A glutamate on a short helical stretch of the target lay at the heart of the binding site, touched by all three CDR loops of the starting nanobody. The target was a plasmid stabilization protein from unclassified Desulfobacteraceae.

Target sequence: MRIEITKSAKKDLSDLEQTDRERILRAIFNFREHPETADIRKLKGKPVRWRLRVGVFRIIFEMNQEENIIYILSVRHRKEAYR

Starting nanobody: QVQLVETGGGLVQAGGSLRLSCAASGNTSNLFSMGWYRQAPGKQRELVAAIVKGGLTNYADSVQGRFTISRDNAKNAVYLQMNSLTPEDTAVYFCNAKVLPGEYSSRKIDYWGQGTQVTVSS

Here is the predicted structure of the unmutated complex.
């Protein structure tokens, strides 16, 4: 499985404190290695999107199952992720 | 409850192929993932392959390129095509299903099959 981090998500990560950024990057790596155990849920609406939960953060992503690729779209705080 | 039935194990010569099947029955509406783990004598159970809701797949490094997991949604079944088998693939193979019990829970519940023996002779 491959992970592509979009420009927008890179910007979100760069705005975080170093410890939070490192925690989120480790969680993304673990998700790549063990998606069957990851704390992910499908979000309502279209296009179909998912979130990975990391503490107070939500990592918003899309899947391309045919190519087995995940596109990381944004990093949001819990209070903002429900929008 | 989810019940899992594995089939397809057996004895095969090195370089050979086997196809494992696992059918899930019971309350399958909340399946998160299905997959295969294996346990060789004296070793811990390890992931072989998994397919996650949404279609993502995961393979152990040792089987990448040789094994293929696939799903038949109509039958709630998963299959493991095992090619280019070596004696190191000898193990009991267990079907696994992970279920999310509720909308607000992040904890998954594991269900396991009884296991099927795969033996690869040199």
């Amino acid at each position: 499985m491959r992970i592509e981090i979009t420009k927008s998500a890179k910007k979100d990560l760069s705005d975080l404190e170093q410890t939070d950024r490192e925690r989120i990057l480790r969680a993304i790596f673990n998700f790549r290695e063990h998606p069957e155990t990851a704390d992910i849920r499908k979000l309502k609406g279209k296009p179909v999107r998912w979130r990975l939960r990391v503490g107070v953060f939500r990592i918003i992503f899309e899947m391309n199952q045919e190519e087995n690729i995940i596109y990381i779209l944004s990093v949001r705080h819990r209070k903002e992720a429900y929008r | 409850q989810v019940q899992l039935v594995e089939t397809g194990g057996g004895l095969v010569q090195a370089g050979g192929s086997l196809r494992l099947s696992c059918a899930a029955s019971g309350n399958t509406s909340n399946l998160f993932s299905m997959g295969w783990y294996r346990q060789a004598p004296g070793k811990q159970r390890e992931l072989v392959a998994a397919i996650v809701k949404g279609g993502l797949t995961n393979y152990a490094d040792s089987v990448q390129g040789r094994f293929t997991i696939s799903r038949d949604n109509a039958k709630n079944a998963v299959y493991l095509q095992m090619n280019s088998l070596t004696p190191e693939d000898t193990a009991v193979y267990f079907c696994n299903a992970k279920v999310l019990p509720g909308e607000y829970s992040s904890r998954k519940i594991d269900y396991w099959g009884q296991g099927t023996q795969v033996t690869v002779s040199s």

Nothing was tested at the bench; all structures and changes in binding were computed. Numbering runs sequentially along each chain and follows no antibody scheme. Substitutions always belong to the binder, and the residues they touch to the target.

Initially, binder F32, S33, A50, V52, N58 and K98 surrounded that glutamate, E36. Binder L56 rested on a hydrophobic patch, and the CDR3 backbone hydrogen-bonded to target R41.

The first design, F32→Y/G54→S, changed a CDR1 ring lying against target E36 and I40 and a CDR2 glycine grazing W50, M63 and Q65. Predicted binding was much weaker than for the starting nanobody. No reliable placement emerged, so crowding by either larger side chain was only a possibility.

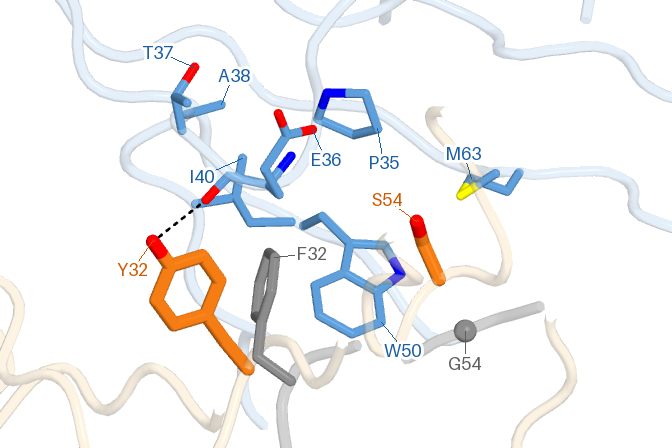
F32→Y/G54→S near target E36, I40 and W50, with old side chains gray, new ones orange and target residues blue. Only one of the repeated predictions is pictured each time, with dashes for its possible hydrogen bonds; some don't hold up in repeat predictions, and the text doesn't count them.

V52→I/L56→E altered CDR2, where the valine touched target P35 and E36, and the leucine M1, F31, M63 and I70. The pair was predicted to weaken binding greatly. The pose was uncertain, but a carboxylate would probably pay heavily for shedding water on that hydrophobic patch.

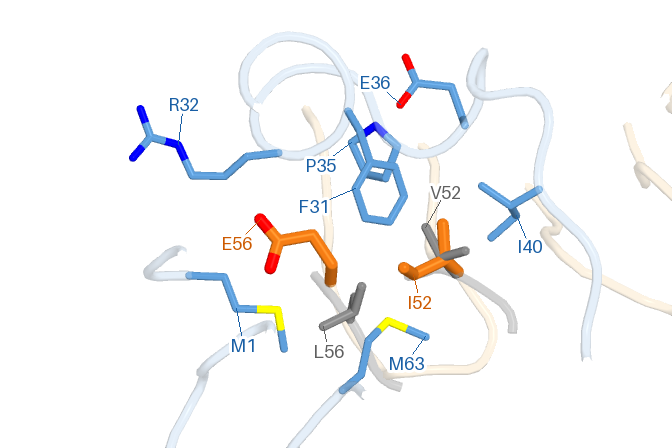
V52→I/L56→E beside target M1, F31, P35 and M63.

S33→G/K108→G removed a serine against target E36 and a CDR3 lysine that touched T37 and hydrogen-bonded to the A38 backbone. This design was expected to be a far weaker binder. It could not be placed confidently, perhaps because glycines both give up contacts and loosen loops.

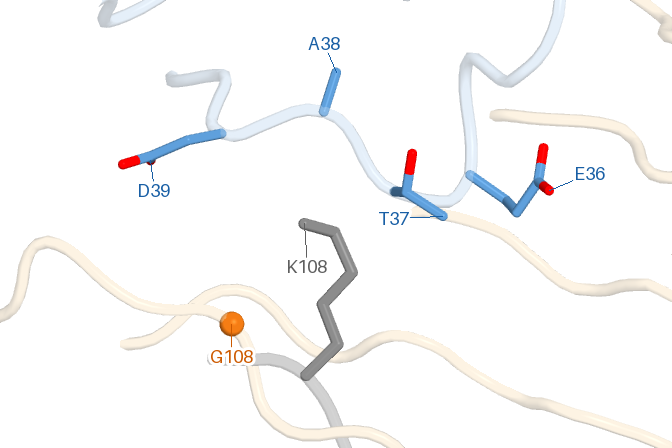
K108→G near target T37 and A38.

S33→N/L56→K/N58→T replaced that serine, the leucine on the hydrophobic patch, and an asparagine hydrogen-bonded to target E36 and the E33 backbone. Predicted binding was much weaker, with no trustworthy pose. Charge on the patch or loss of the asparagine's bonds could have contributed.

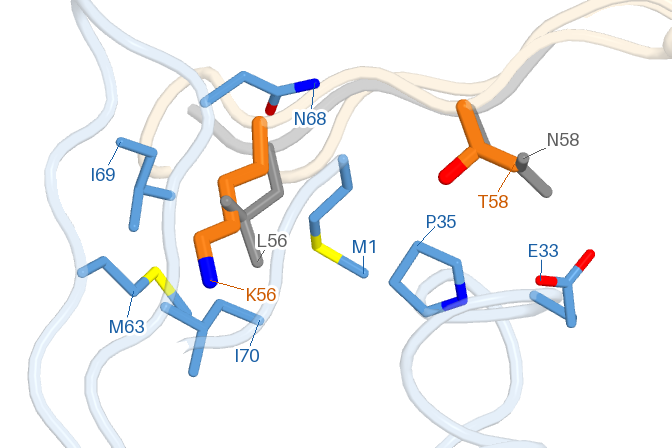
L56→K/N58→T laid onto the earlier pose, near target M1, E33, P35 and I70.

In S33→N/V52→M/K53→M, the old serine and valine both met target E36, while the lysine skimmed W50 and M63. Together these substitutions were predicted to weaken binding sharply. The structure was too uncertain to explain why, and the starting nanobody remained the current lead.

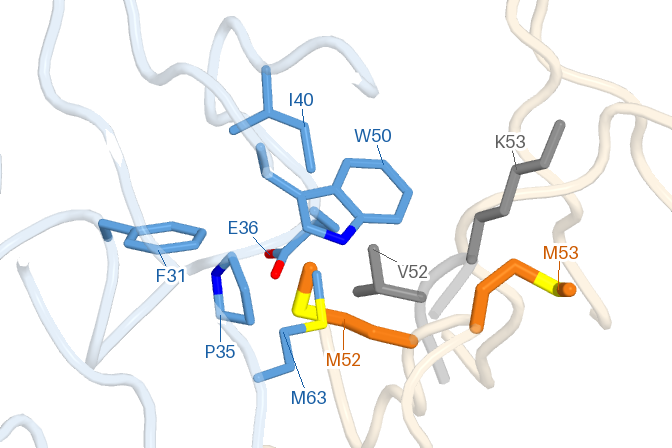
V52→M/K53→M near target P35, E36, W50 and M63.

V52→I/K53→E revisited the valine on target P35 and E36 and the lysine beside W50. Predicted binding was stronger, and this design became the current lead, carrying both substitutions forward. Binder I52 now reached M63, while E53 lay against W50 and formed a salt bridge with K42. Binder G54 gained a backbone hydrogen bond to Q65. Reversing the charge near a target lysine plausibly helped, though the extra packing may have too. Isoleucine's presence here also pointed to L56→E as the earlier liability.

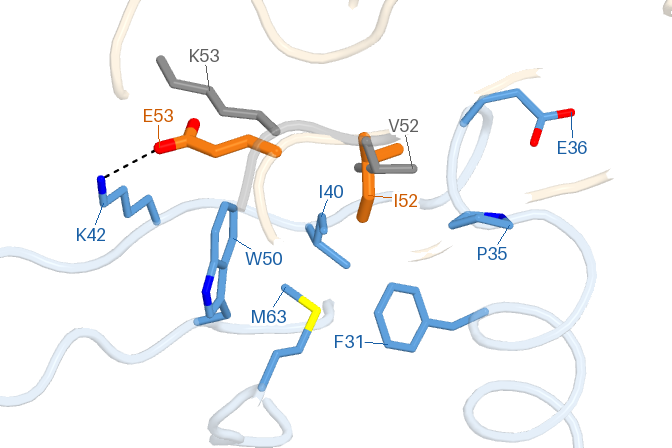
V52→I/K53→E among target P35, K42, W50 and M63.

N58→H/E103→D exchanged the asparagine, now hydrogen-bonded to target H34 and E36, and a CDR3 glutamate whose backbone bonded to R41. The result was expected to be a weaker binder than the current lead. Those bonds all survived and the histidine added packing, so the contacts did not clearly explain the decline, although binder S33 left E36.

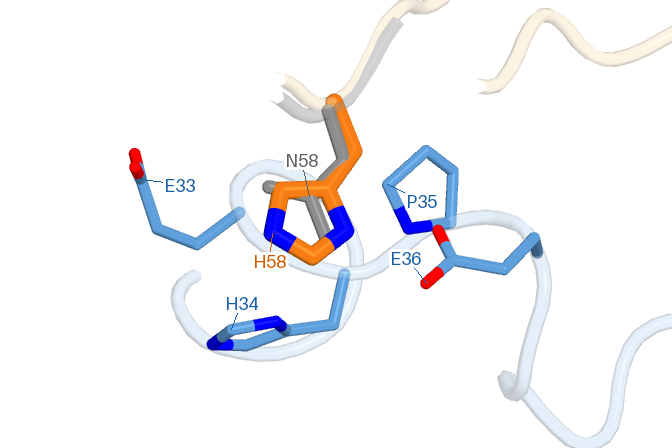
N58→H beside target H34, P35 and E36.

F32→W/L56→I/Y104→L changed the ring on target E36 and I40, the leucine on M1, F31, R32, P35 and I70, and a tyrosine brushing R41. Predicted binding was weaker. The tryptophan reached target W50 and M63, but the isoleucine no longer met F31, and the K42 salt bridge vanished along with backbone bonds to Q65 and R41. New packing may have come at the expense of polar alignment.

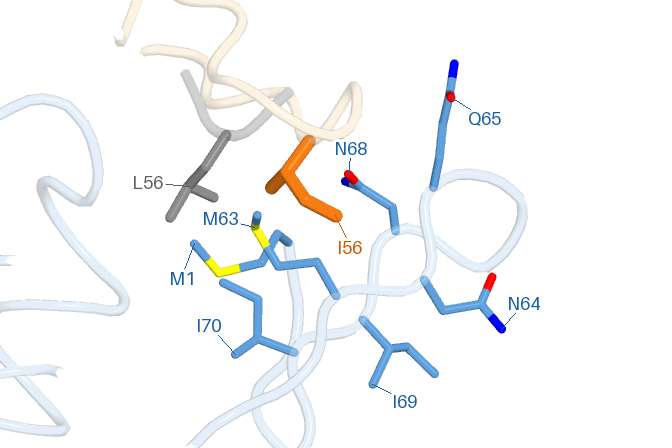
L56→I near target M1, M63, N68 and I70.

S33→G/G55→A/L56→F involved the serine on target E36, a glycine just reaching Q65, and the same leucine. The combination was predicted to weaken binding. The phenylalanine extended to target I40, W50 and F61, while binder positions 33 and 50 lost E36 and the K42 salt bridge broke. The larger ring may have shifted CDR2.

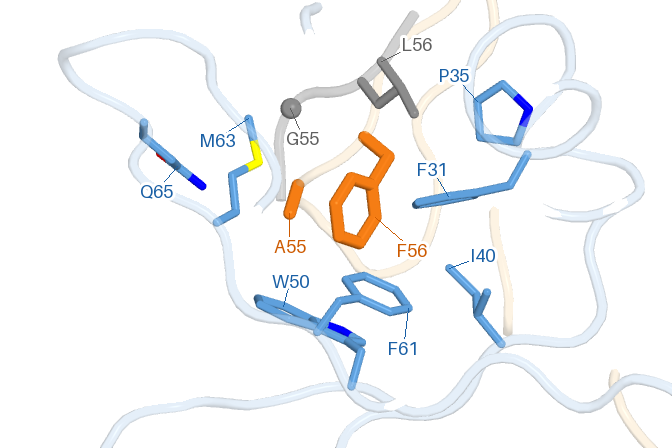
G55→A/L56→F near target F31, W50, F61 and Q65.

E53→L/G54→I replaced the glutamate paired with target K42 and the glycine bonded to Q65. Predicted binding was far weaker, and no dependable pose emerged. Leucine cannot form a salt bridge, and a branched residue may have strained a turn suited to glycine.

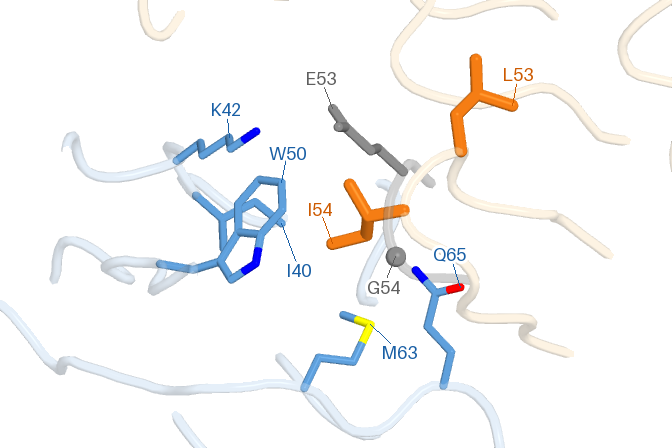
E53→L/G54→I near target K42, W50 and Q65.

I52→R/Y104→T/S105→L altered the isoleucine on target P35, E36 and M63, the tyrosine near R41, and a serine whose backbone bonded to R41. This design was expected to be a much weaker binder. Its placement was unreliable, but arginine was probably too long and polar for the isoleucine's niche, despite the nearby acid.

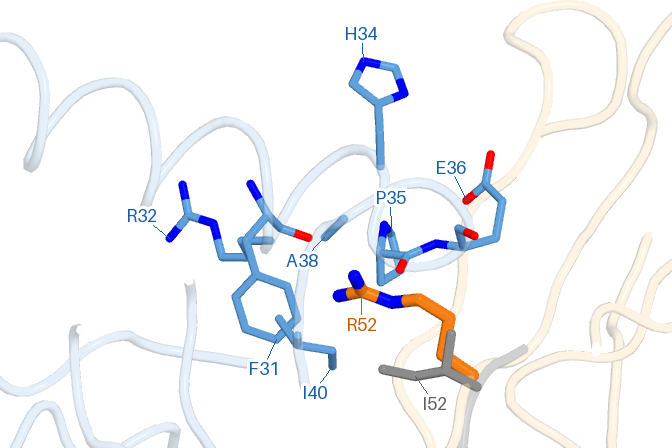
I52→R laid onto the earlier pose, near target F31, P35 and E36.

I52→T/G54→L/S105→T changed the same isoleucine and serine, plus the glycine bonded to target Q65. Predicted binding was much weaker. Binder T52 lost M63, yet L54 gained I40, W50 and F61, and the backbone bonds persisted. These contacts hardly accounted for so large a drop; loop strain was one possibility.

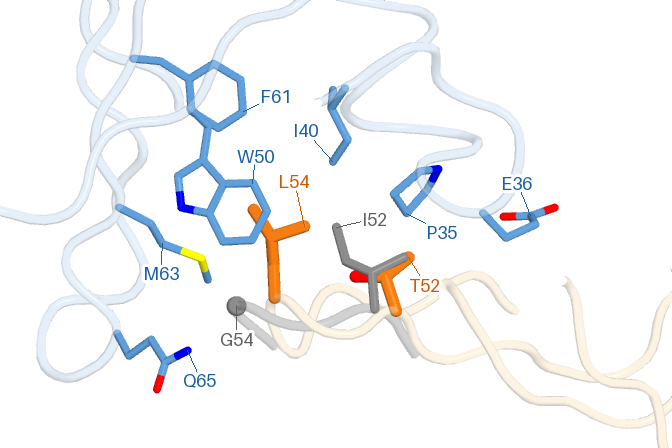
I52→T/G54→L among target P35, I40, W50 and F61.

S33→K/L100→V swapped the serine against target E36 and a CDR3 leucine against R41. The pair was predicted to weaken binding severely, and left no credible pose. Lysine could in principle pair with the glutamate, but may not have fitted its crowded surroundings.

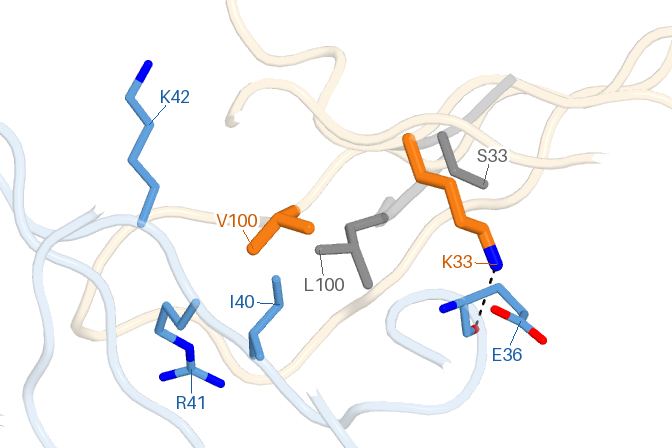
S33→K/L100→V near target E36, I40 and R41.

With I52→A/S105→N, the old residues were again the isoleucine on target P35, E36 and M63 and the serine bonded to R41. Predicted binding was far weaker. Without a dependable structure, a cavity left by the small alanine was a reasonable guess.

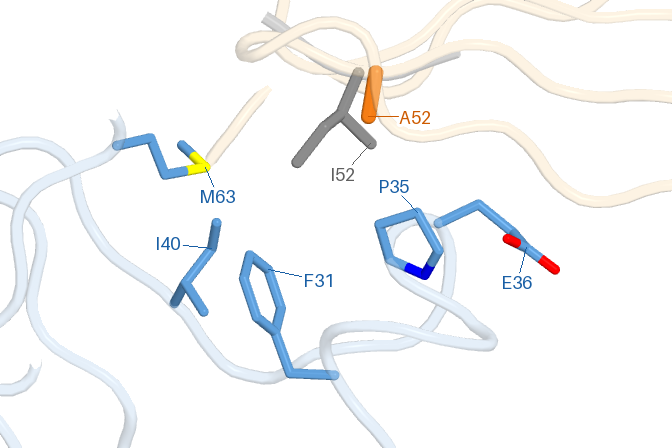
I52→A near target P35, E36 and M63.

I52→V/N58→R/E103→R trimmed that isoleucine and replaced the asparagine bonded to target H34 and E36 and the glutamate bonded to R41. The design was expected to be a weaker binder. Binder R58 made a salt bridge with E36, but V52 lost M63 and R103 came close to target K44. Repulsion and reduced packing may have outweighed the new ion pair.

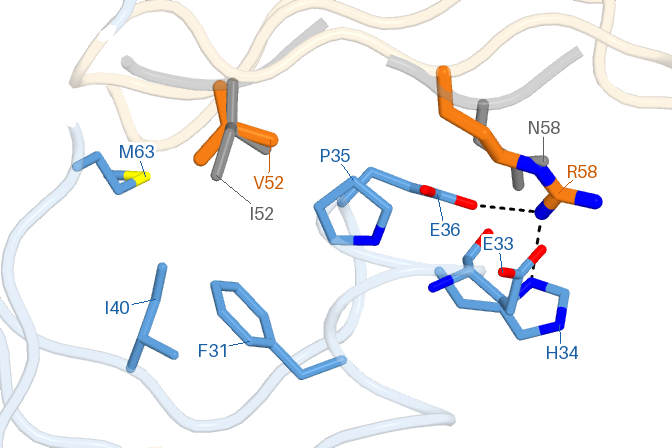
I52→V/N58→R near target H34, P35, E36 and M63.

A50→N/L56→M/Y104→V changed an alanine against target E36, the leucine on the patch around F31, and the tyrosine skimming R41. Predicted binding was weaker. Binder N50 hydrogen-bonded to E36 and binder T57 to N68, but the methionine left F31 and the K42 salt bridge disappeared. CDR2 seemed to have settled into a less favorable position.

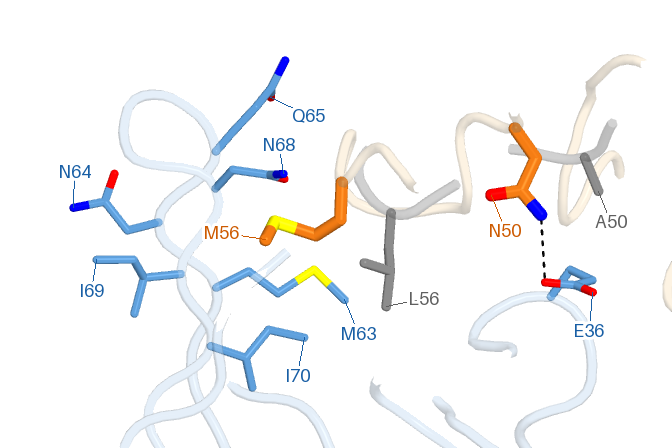
A50→N/L56→M near target E36, M63, N68 and I70.

F32→L/G55→D replaced the ring on target E36 and I40 and the glycine at the edge of Q65. These substitutions were predicted to weaken binding markedly. No convincing pose was available to distinguish lost aromatic packing from an unwelcome charge in the CDR2 turn.

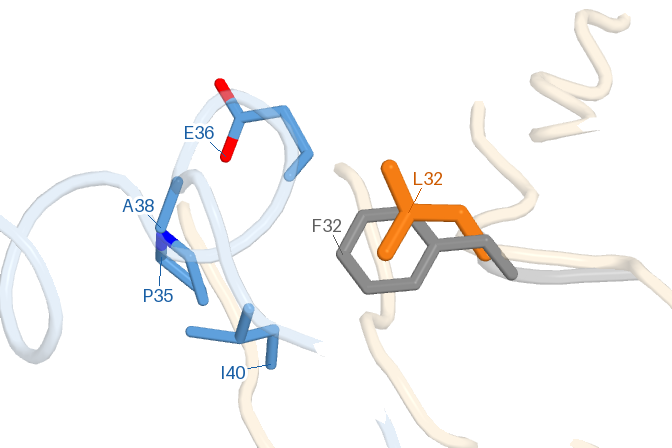
F32→L laid onto the earlier pose, near target E36 and I40.

S33→A/L100→F/P101→V altered the serine on target E36, the leucine on R41, and a proline with no lasting target contact. Predicted binding was much stronger, and all three substitutions passed into the current lead. Binder F100 and F32 both now met target W50, I52 reached F31, and Y104 formed a backbone bond to R41 as G102 and E103 lost theirs. Binder A33 only grazed E36, and V101 made no steady contact. An aromatic cluster was an attractive explanation, although removing the proline may also have let CDR3 resettle.

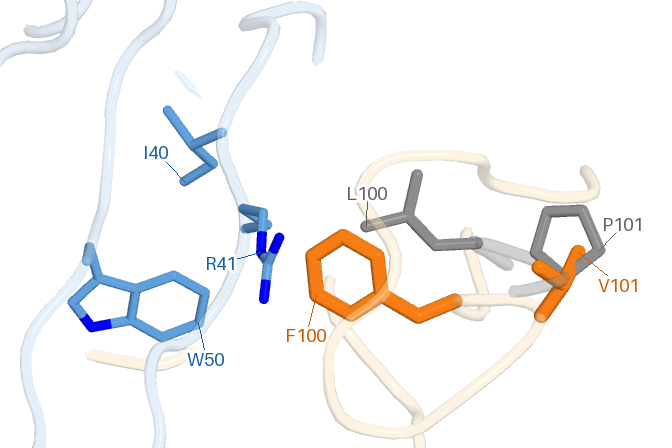
L100→F/P101→V near target I40, R41 and W50.

G54→N/F100→I changed the glycine, now only lightly touching target M1, M63 and Q65, and the phenylalanine on W50. This design was expected to be a much weaker binder than the current lead. Binder N54 reached W50 and M63, but I100 had no steady partner and F32 lost W50. That fitted a role for the aromatic cluster, though losing the glycine could also have been responsible.

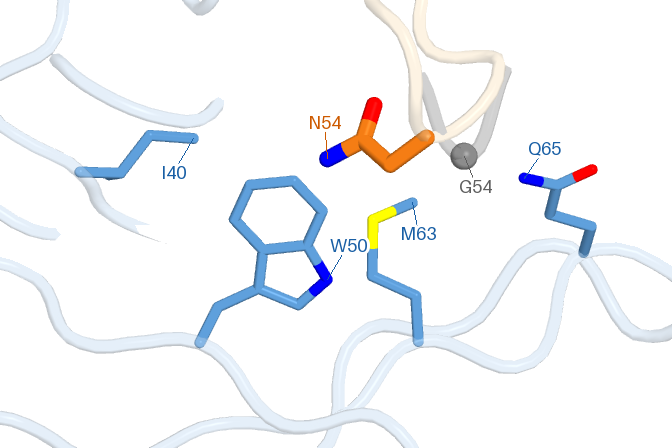
G54→N near target W50, M63 and Q65.

The best design overall carried S33→A/V52→I/K53→E/L100→F/P101→V. Its interface was confidently modelled, and its predicted binding was much stronger than the starting nanobody's.

Final sequence: QVQLVETGGGLVQAGGSLRLSCAASGNTSNLFAMGWYRQAPGKQRELVAAIIEGGLTNYADSVQGRFTISRDNAKNAVYLQMNSLTPEDTAVYFCNAKVFVGEYSSRKIDYWGQGTQVTVSS

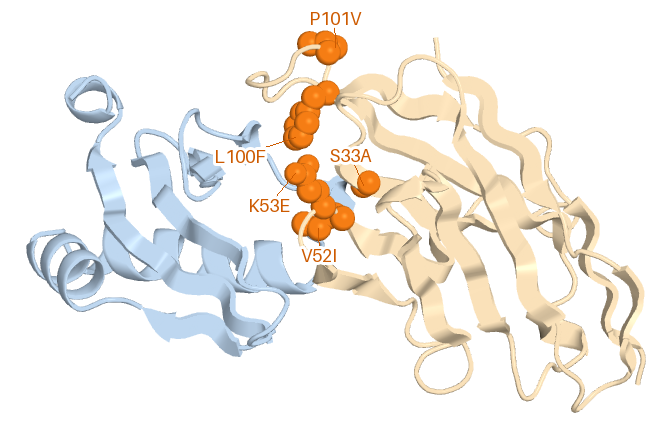
The whole final complex, with the target pale blue, the binder pale orange and side chains differing from the start as orange spheres.

For this target, the predictions favored a binder that enclosed target E36 with F32, A50, I52, K98 and a hydrogen-bonding N58, while keeping position 33 small. They favored isoleucine at 52 and leucine at 56 against target F31 and P35, an acid at 53 facing target K42, and phenylalanines at 32 and 100 against target W50. In CDR3, the backbone held target R41, and K108 bonded to the backbone of target A38.

Because substitutions came in groups, these individual preferences remained inferences. The predictions disfavored designs that put charge at binder 52 or 56, shrank I52, placed a larger residue than serine at 33, or replaced G54. Extra contacts were no guarantee of stronger predicted binding, particularly when they came with the loss of the salt bridge to target K42.